A histidine on a loop of the heme-binding protein from Alcaligenaceae marks one edge of the site this nanobody is designed to cover. Beside it lie a strand bearing an isoleucine and a proline, a second loop and two flanking helices. Nothing here has been tested at the bench: the structures and the effects on binding are all computed.

Target sequence: MTTITQKALCHASLNALHHHAGQDGLPPVCFALVDAQGDLLCFERMDGAPVRTINIAIAKAYTAARMGASTRQFRHRLQQENLQCSEFMDSALCALPGGVILPLPNHSFAAIGVSGRALDDDETLALTLVKHLQAHFSK

Starting nanobody: EVQLVESGGGLVQAGGSLRLSCVASGIPYLIGPMAWYRQPPGNERDWVATIQDDLTLYADSVKGRFTVSRDNAKNTLYLQMNSLEPEDTATYYCWDYLRKIWGQGTLVTVSS

Folding the sequences together gives this model.
């Protein structure tokens, strides 16, 4: 079992991004990684990703960490309970799919946000990165 | 109060199967990532499997033999263990990453 530094986590995350997003033939994205409190650890805007997706990727990651669920699950909760995102009194929350929890060794977690593609494609890439990173750190 | 309770452990011969359950109480259903860990006698807790939504991941030592799943309607996490070997002997724990709670554990003993 390995203690993961912030530097090692960020480096592995950006390598995973380049491996998957650079080779799948889909549009470039912004990628954000936050800690369990929702504070930003690292970020990349791939060449060609629109400027508007910067804050969206960060907000998706933040929301996953703060709400303890993927942004898709958060969205479903809002719909089921007939709530609006603004009722949580946190203007940084984002209910767009593409934010997911990243389980880490030592029973901790981080969160990832992806924006720049269709919403389902953003989420698919985020989950692909989670799978890659869990395999990478689970040895 | 939220609690996780494992069950389904016991004594089984090598090559056998067991299905472990982890029932969550005090919440309406399981959300977010959950994991199974195991602690062999005299050793540290080792990661076994993680589940988040439809994504499942396994330690190399159990891949192909163990399957993690969950039933949100029953607030239950499962671990199906097939082709058990003596080195699978351990106390098995479920872990909730978001709530940072462990279950009490269920003992699995695999005899040769």
């Amino acid at each position: 079992m390995t203690t993961i530094t912030q530097k090692a986590l960020c480096h592995a995350s950006l390598n995973a991004l380049h491996h998957h997003a650079g080779q799948d033939g889909l549009p470039p994205v912004c990628f954000a990684l936050v800690d369990a409190q929702g504070d930003l650890l690292c970020f990349e805007r791939m060449d060609g990703a629109p400027v508007r997706t910067i804050n969206i990727a960060i907000a998706k990651a933040y929301t996953a960490a703060r709400m303890g669920a993927s942004t898709r699950q958060f969205r479903h909760r809002l719909q089921q309970e007939n709530l609006q995102c603004s009722e949580f009194m946190d203007s940084a929350l984002c209910a767009l799919p593409g934010g997911v929890i990243l389980p880490l060794p030592n029973h901790s977690f981080a969160a990832i946000g992806v924006s720049g593609r269709a919403l389902d494609d953003d989420e698919t890439l985020a989950l692909t990165l989670v799978k890659h990173l869990q395999a990478h750190f689970s040895k | 109060e939220v609690q996780l309770v494992e069950s389904g452990g016991g004594l089984v011969q090598a090559g056998g199967s067991l299905r472990l359950s982890c029932v969550a109480s005090g919440i309406p259903y399981l959300i977010g990532p959950m994991a199974w860990y195991r602690q062999p006698p005299g050793n540290e807790r080792d990661w076994v499997a993680t589940i988040q939504d439809d994504l499942t991941l396994y330690a190399d030592s159990v891949k192909g033999r163990f399957t993690v799943s969950r039933d949100n309607a029953k607030n239950t996490l499962y671990l199906q263990m097939n082709s058990l070997e003596p080195e699978d002997t351990a106390t098995y724990y479920c872990w909730d990453y978001l709530r940072k709670i462990w279950g009490q554990g269920t003992l699995v003993t695999v005899s040769s």

Both chains are numbered sequentially, with no antibody scheme. The nanobody starts with framework Tyr37 and Trp102 and CDR3 Trp95 and Tyr97 gathered around the target's His107, while CDR1 and CDR2 meet the strand and helices. Each variant is made from, and compared with, the best design so far.

## Variant 1: P33Q

The nanobody's Pro33, in CDR1, rests against Ile101 on the target strand. With glutamine there, the design is predicted to bind far worse, and no reliable pose emerges. A long polar side chain probably fits poorly against this nonpolar spot.

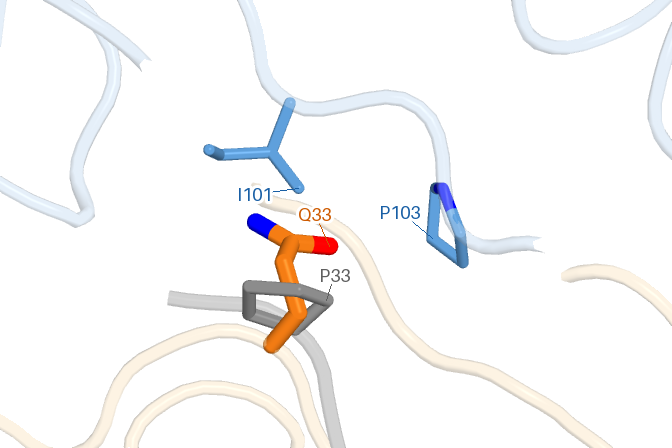
P33Q overlaid on the earlier pose near Ile101 and Pro103, with the old side chain gray, the new one orange and target residues blue. The close-ups each come from a single predicted structure, whose polar contacts are dashed; a bond that most other predictions lack is treated as absent in the text.

## Variant 2: P33D/D53G/L57I

Besides Pro33, these swaps replace CDR2's Asp53, which hydrogen-bonds to target Gln73, and Leu57, which lies along target Lys131 and Gln134. Predicted binding is much worse, with no dependable placement. A charge beside Ile101 is a plausible cause, but the swaps cannot be separated.

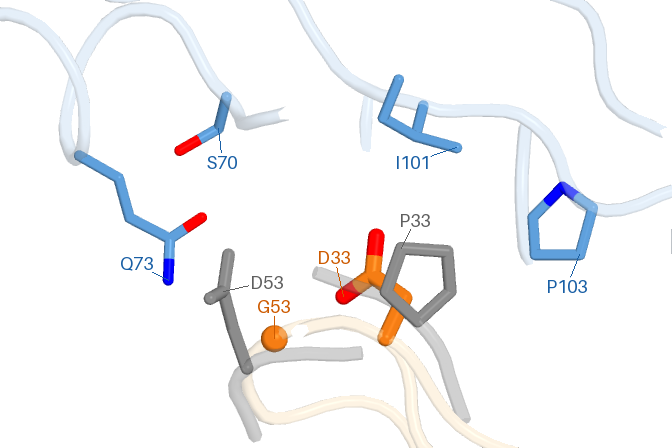
P33D and D53G overlaid on the earlier pose, with target Ser70, Gln73, Ile101 and Pro103.

## Variant 3: D53N/L55E

Asp53 bonds to target Gln73, and its CDR2 neighbour Leu55 leans on helical Val130 and Lys131 of the target. This pair is predicted to bind far worse, leaving the pose uncertain. Glutamate may be a poor cover for valine, though losing the aspartate's charge could also matter.

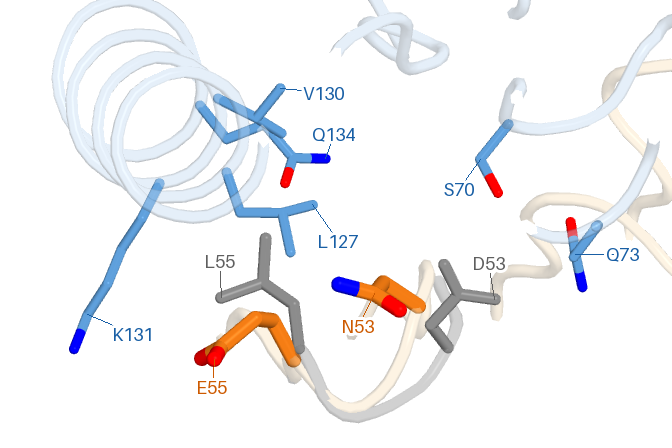
D53N and L55E overlaid on the earlier pose, with target residues including Gln73, Val130 and Lys131.

## Variant 4: W95Q

Trp95 in CDR3 lies against the target's His107 and hydrogen-bonds to its backbone. The glutamine variant is expected to bind much worse and cannot be positioned with confidence. Glutamine can donate a hydrogen bond, but presumably cannot replace the broad face of the indole.

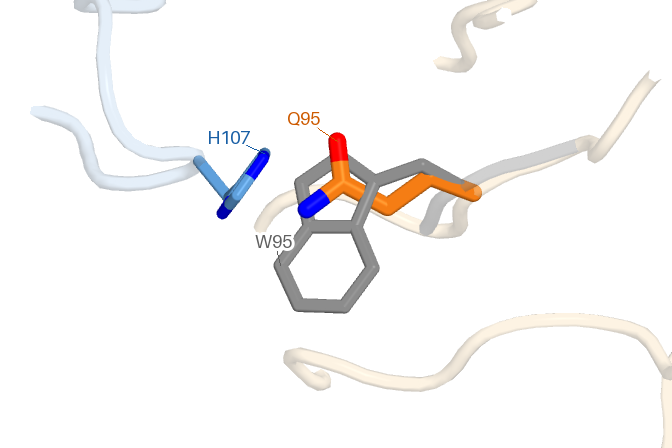
W95Q overlaid on the earlier pose beside target His107.

## Variant 5: I31Y/W95T/L98G

Ile31 in CDR1 only grazes target Ala69 and Gln73. In CDR3, Trp95 holds target His107, and Leu98 contacts target Gly68 and Phe109. The combination is predicted to bind better, and all three swaps are carried forward.

Tyr31 stretches along the target helix at Gln73 and Arg77 and hydrogen-bonds to Glu81. Thr95 still touches and bonds to His107, while Gly98 gives up most of the leucine's contact. Elsewhere, Leu55 gains target Leu127, but Tyr37 and Thr50 lose their packing. The tyrosine's reach may outweigh those losses, although no swap is isolated.

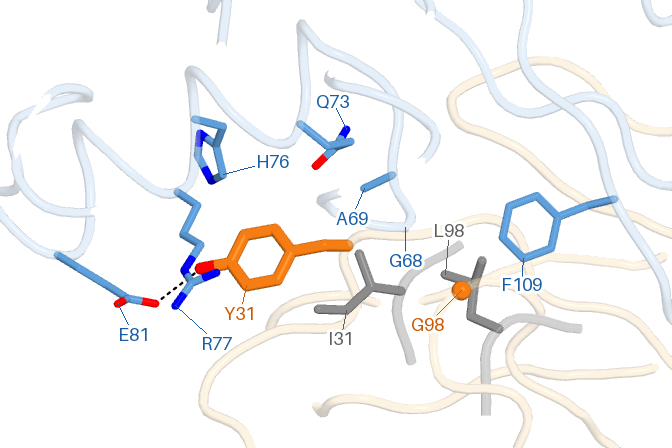
I31Y and L98G, with target residues including Gly68, Gln73, Arg77, Glu81 and Phe109.

## Variant 6: L57E

The nanobody's Leu57 lies along Lys131 and Gln134 on the target helix. Glutamate leaves predicted binding about the same, so leucine stays. Glu57 keeps both contacts and adds a salt bridge to Lys131. Such a pair, if exposed, may gain little over what each charge gets from water.

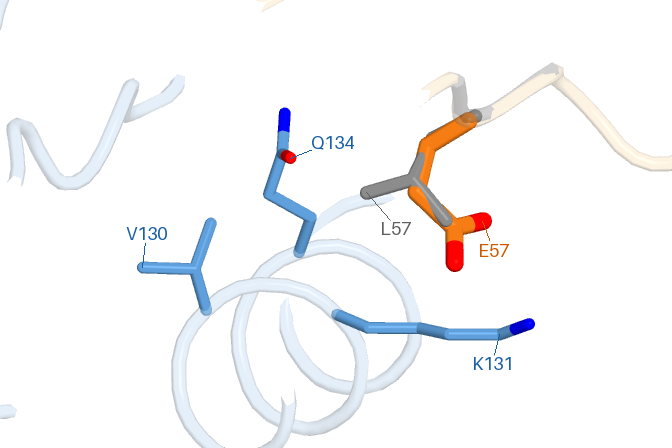
L57E beside target Val130, Lys131 and Gln134.

## Variant 7: Y31D/L55G/L57A

Tyr31 engages the target's Gln73, Arg77 and Glu81, while Leu55 and Leu57 cover its other helix from Leu127 to Gln134. Shortening all three gives a design predicted to bind far worse, without a trustworthy pose. It likely strips too much surface from both helices at once.

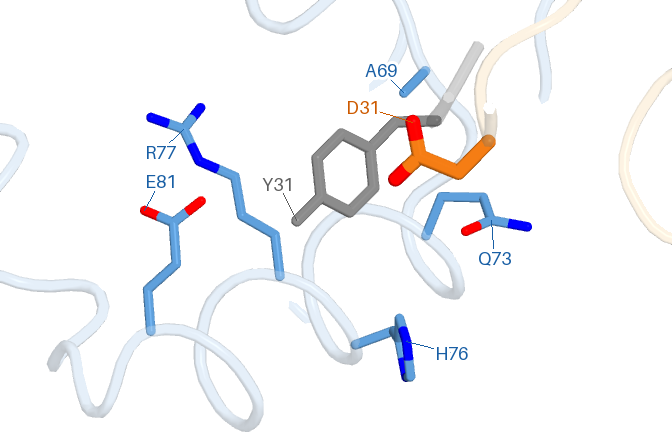
Y31D with target Ala69, Gln73, His76, Arg77 and Glu81.

## Variant 8: Q52W

Gln52 in CDR2 hydrogen-bonds to the backbone of target Ile101 and touches both that residue and Leu127. Tryptophan is predicted to make binding much worse, and no convincing complex forms. Its rigid ring is probably too bulky to make the same approach to the strand.

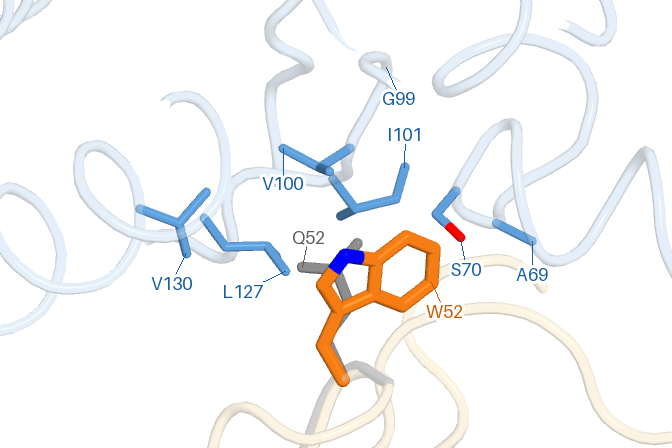
Q52W overlaid on the earlier pose, with target residues including Ser70, Ile101, Leu127 and Val130.

## Variant 9: T50N/T95W

Thr50 in CDR2 scarcely reaches target Pro103 and Gln134, and Thr95 touches and bonds to target His107. This variant is predicted to bind far better and becomes the best design so far.

Asn50 settles against Pro103, and the restored Trp95 again bonds to the His107 backbone. The nanobody's Tyr37 now contacts His107 and bonds to its backbone too, while Tyr97 reaches target Phe109. A rebuilt aromatic cradle around the histidine is a likely explanation, though Asn50 may share the credit.

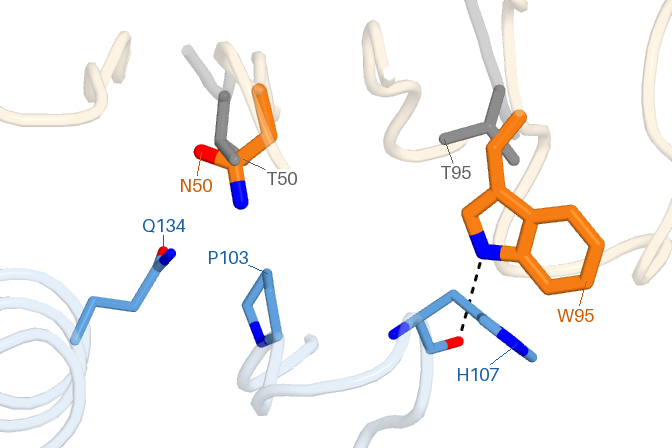
T95W and T50N with target Pro103, His107 and Gln134.

## Variant 10: Y97G

Tyr97 in CDR3 spans the target's Pro103, His107 and Phe109. Without its ring, the nanobody is predicted to bind far worse and finds no assured position. Glycine presumably leaves a gap and may also loosen CDR3.

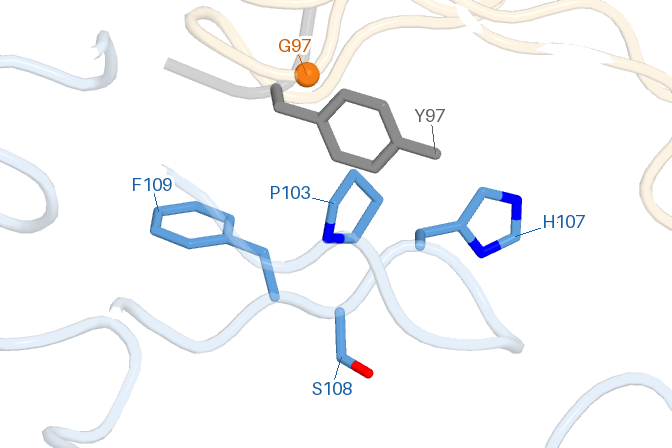
Y97G with target Pro103, His107, Ser108 and Phe109.

## Variant 11: P33A

Pro33 still rests on target Ile101. Alanine is predicted to bind better, and the swap is kept. Ala33 preserves that contact and adds a backbone-to-backbone hydrogen bond with target Gly68. Proline has no amide hydrogen to donate, so the swap probably frees the backbone to pair. Glutamine has that hydrogen too, which suggests that the side chain must also be small or nonpolar.

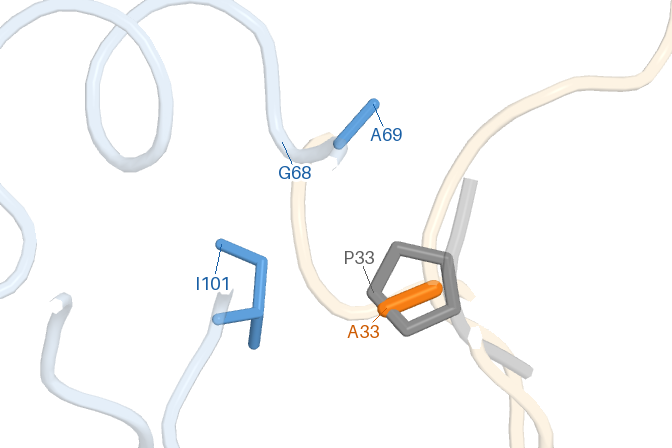
P33A with target Gly68, Ala69 and Ile101.

## Variant 12: G32R/Q52D

Gly32 in CDR1 just brushes target Gly68 and Ala69, and Gln52 bonds to the target's Ile101 backbone. Together the swaps are predicted to bind much worse.

The pose shifts. Arg32 makes a backbone hydrogen bond to Gln73 but brings its charge close to target Arg77, and Asp52 leaves Ile101 to bond with Ser70. Ala33 comes off Ile101, Tyr37 loses its bond to His107, and Asn50 loses one it now makes to target Gln134. Repulsion and the lost strand anchor could both contribute.

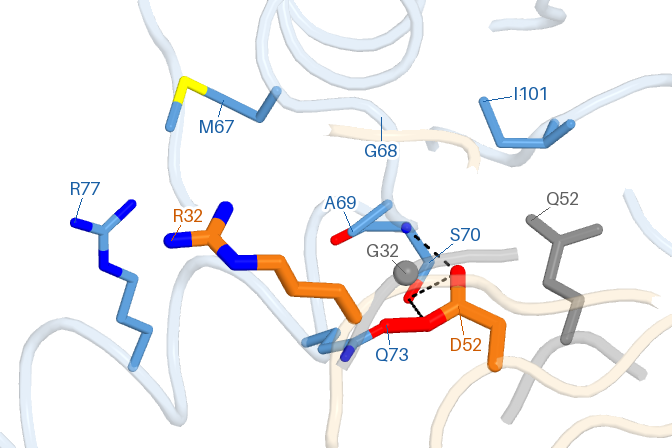
Q52D and G32R, with target residues including Ser70, Gln73, Arg77 and Ile101.

## Variant 13: G32M/Y97W

Gly32 lies lightly by the target's Gly68 and Ala69, while Tyr97 contacts its Pro103, His107, Ser108 and Phe109. The enlarged pair is predicted to bind far worse. Met32 does meet the loop, but Trp97 misses Phe109, and the bonds from Trp95 to His107 and Asn50 to Gln134 disappear. Extra bulk at either position may push neighbours out of register.

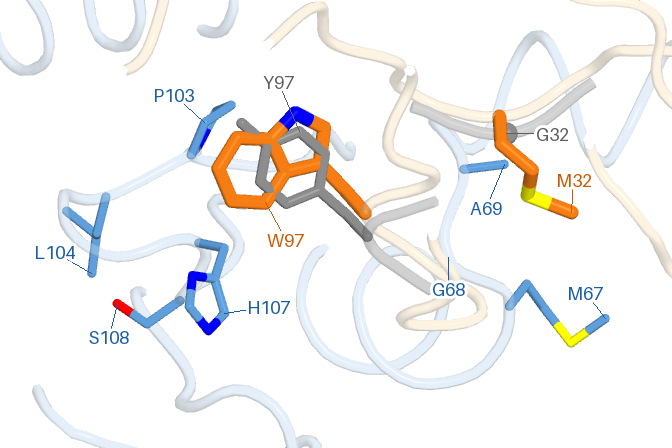
Y97W and G32M, with target residues including Gly68, Ala69, Pro103 and His107.

## Variant 14: Y31N/L57M

Tyr31 now lies against target Gln73 and Arg77, and Leu57 against target Lys131 and Gln134. Predicted binding is essentially unchanged, and neither swap is adopted. Asn31 retains only Gln73, Met57 keeps the leucine's partners, and Asp53 regains a bond to Gln73. Unless the changes offset each other, both positions seem tolerant, which cautions against crediting Tyr31 alone for variant 5.

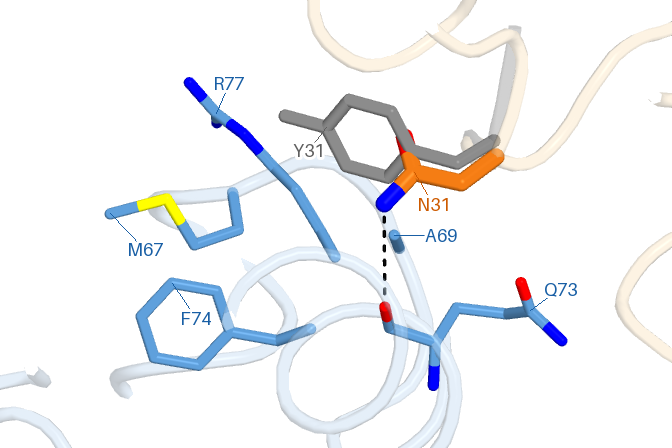
Y31N with target residues including Ala69, Gln73 and Arg77.

## Variant 15: Q52L/G98T

Gln52 holds the target's Ile101 backbone, and Gly98 only skims target Gly68. This design is predicted to bind worse. Leu52 moves to Pro103 and Val130, and Thr98 contacts Gly68, Ile101 and Phe109. However, leucine's side chain cannot bond to the strand, and the bonds from Ala33 to Gly68 and Asn50 to Gln134 also go. The added packing apparently does not repay those losses.

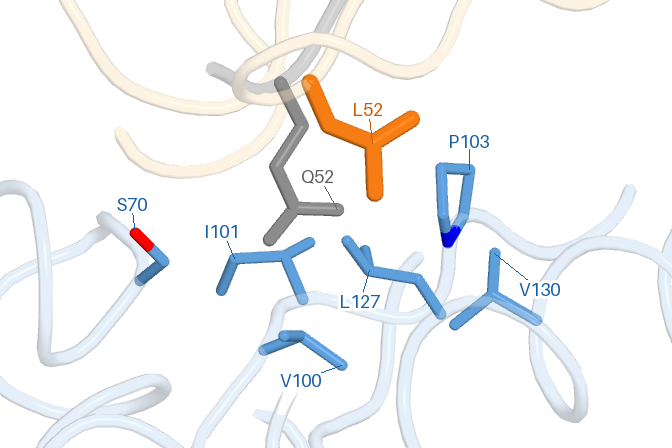
Q52L with target residues including Ile101, Pro103 and Val130.

## Variant 16: A33S/N50R/L55N

Ala33 meets target Gly68 and Ile101, Asn50 meets Pro103 and Gln134, and Leu55 covers Leu127 and Val130. The prediction is for much worse binding.

Ser33 keeps the Gly68 bond but trades Ile101 for a bond to Gln73. Arg50 bonds to the Ile101 backbone, and Asn55 loses Val130. Further away, Trp95 lets go of His107 and Tyr37 loses its bond there. New central polar contacts seem to come at the expense of the histidine cradle.

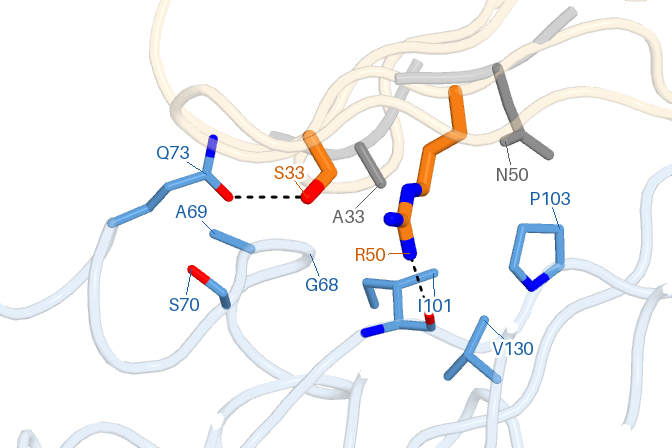
A33S and N50R, with target residues including Gly68, Gln73, Ile101 and Pro103.

## Variant 17: L57N/W95E

Leu57 lies along target Lys131 and Gln134, and Trp95 flanks target His107. These swaps are predicted to bind far worse. Asn57 bonds to Gln134 but leaves Lys131. Glu95 bonds to His107 without lying against it, and Tyr37's backbone bond is lost. Since position 57 has accepted other residues, the missing indole is the likelier cause.

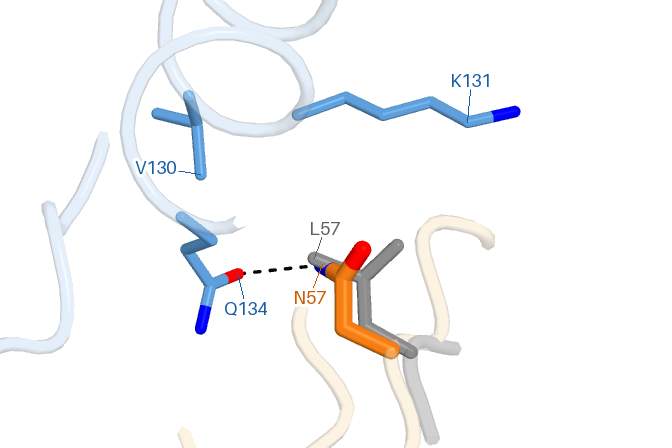
L57N beside target Val130, Lys131 and Gln134.

## What the target wants

The best design overall is variant 11, which carries I31Y/P33A/T50N/L98G and is predicted to bind far better than the start, with a confidently modelled interface.

Final nanobody: EVQLVESGGGLVQAGGSLRLSCVASGIPYLYGAMAWYRQPPGNERDWVANIQDDLTLYADSVKGRFTVSRDNAKNTLYLQMNSLEPEDTATYYCWDYGRKIWGQGTLVTVSS

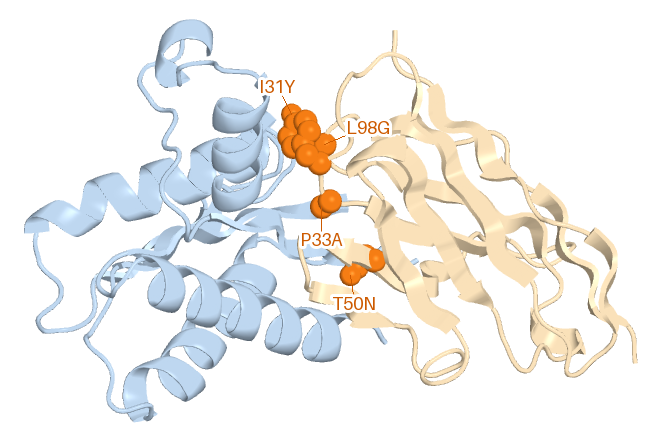
The final complex, with the target pale blue, the nanobody pale orange and side chains that differ from the start as orange spheres.

The predictions favor an aromatic cradle for the target's His107, built from the nanobody's Tyr37, Trp95, Tyr97 and Trp102, with hydrogen bonds to the histidine's backbone. Threonine at 95 appears in one improved variant, but the strongest predicted designs have tryptophan.

At the centre, they favor alanine at nanobody position 33, touching target Ile101 and pairing with Gly68, and glutamine at 52 to bond with the strand backbone. Asn50 fits against target Pro103 and Gln134, and nonpolar Leu55 covers Leu127 and Val130, though neither is tested alone. Positions 31 and 57 appear more forgiving, and a salt bridge from 57 brings no predicted gain.

The predictions argue against a long polar residue at 33, a bulky ring at 52, glutamine or glutamate at 95, and removing the ring at 97. With less certainty, they also discourage large residues at 32 and any new contact that costs the backbone hydrogen bonds to the target's Gly68, Ile101 or His107.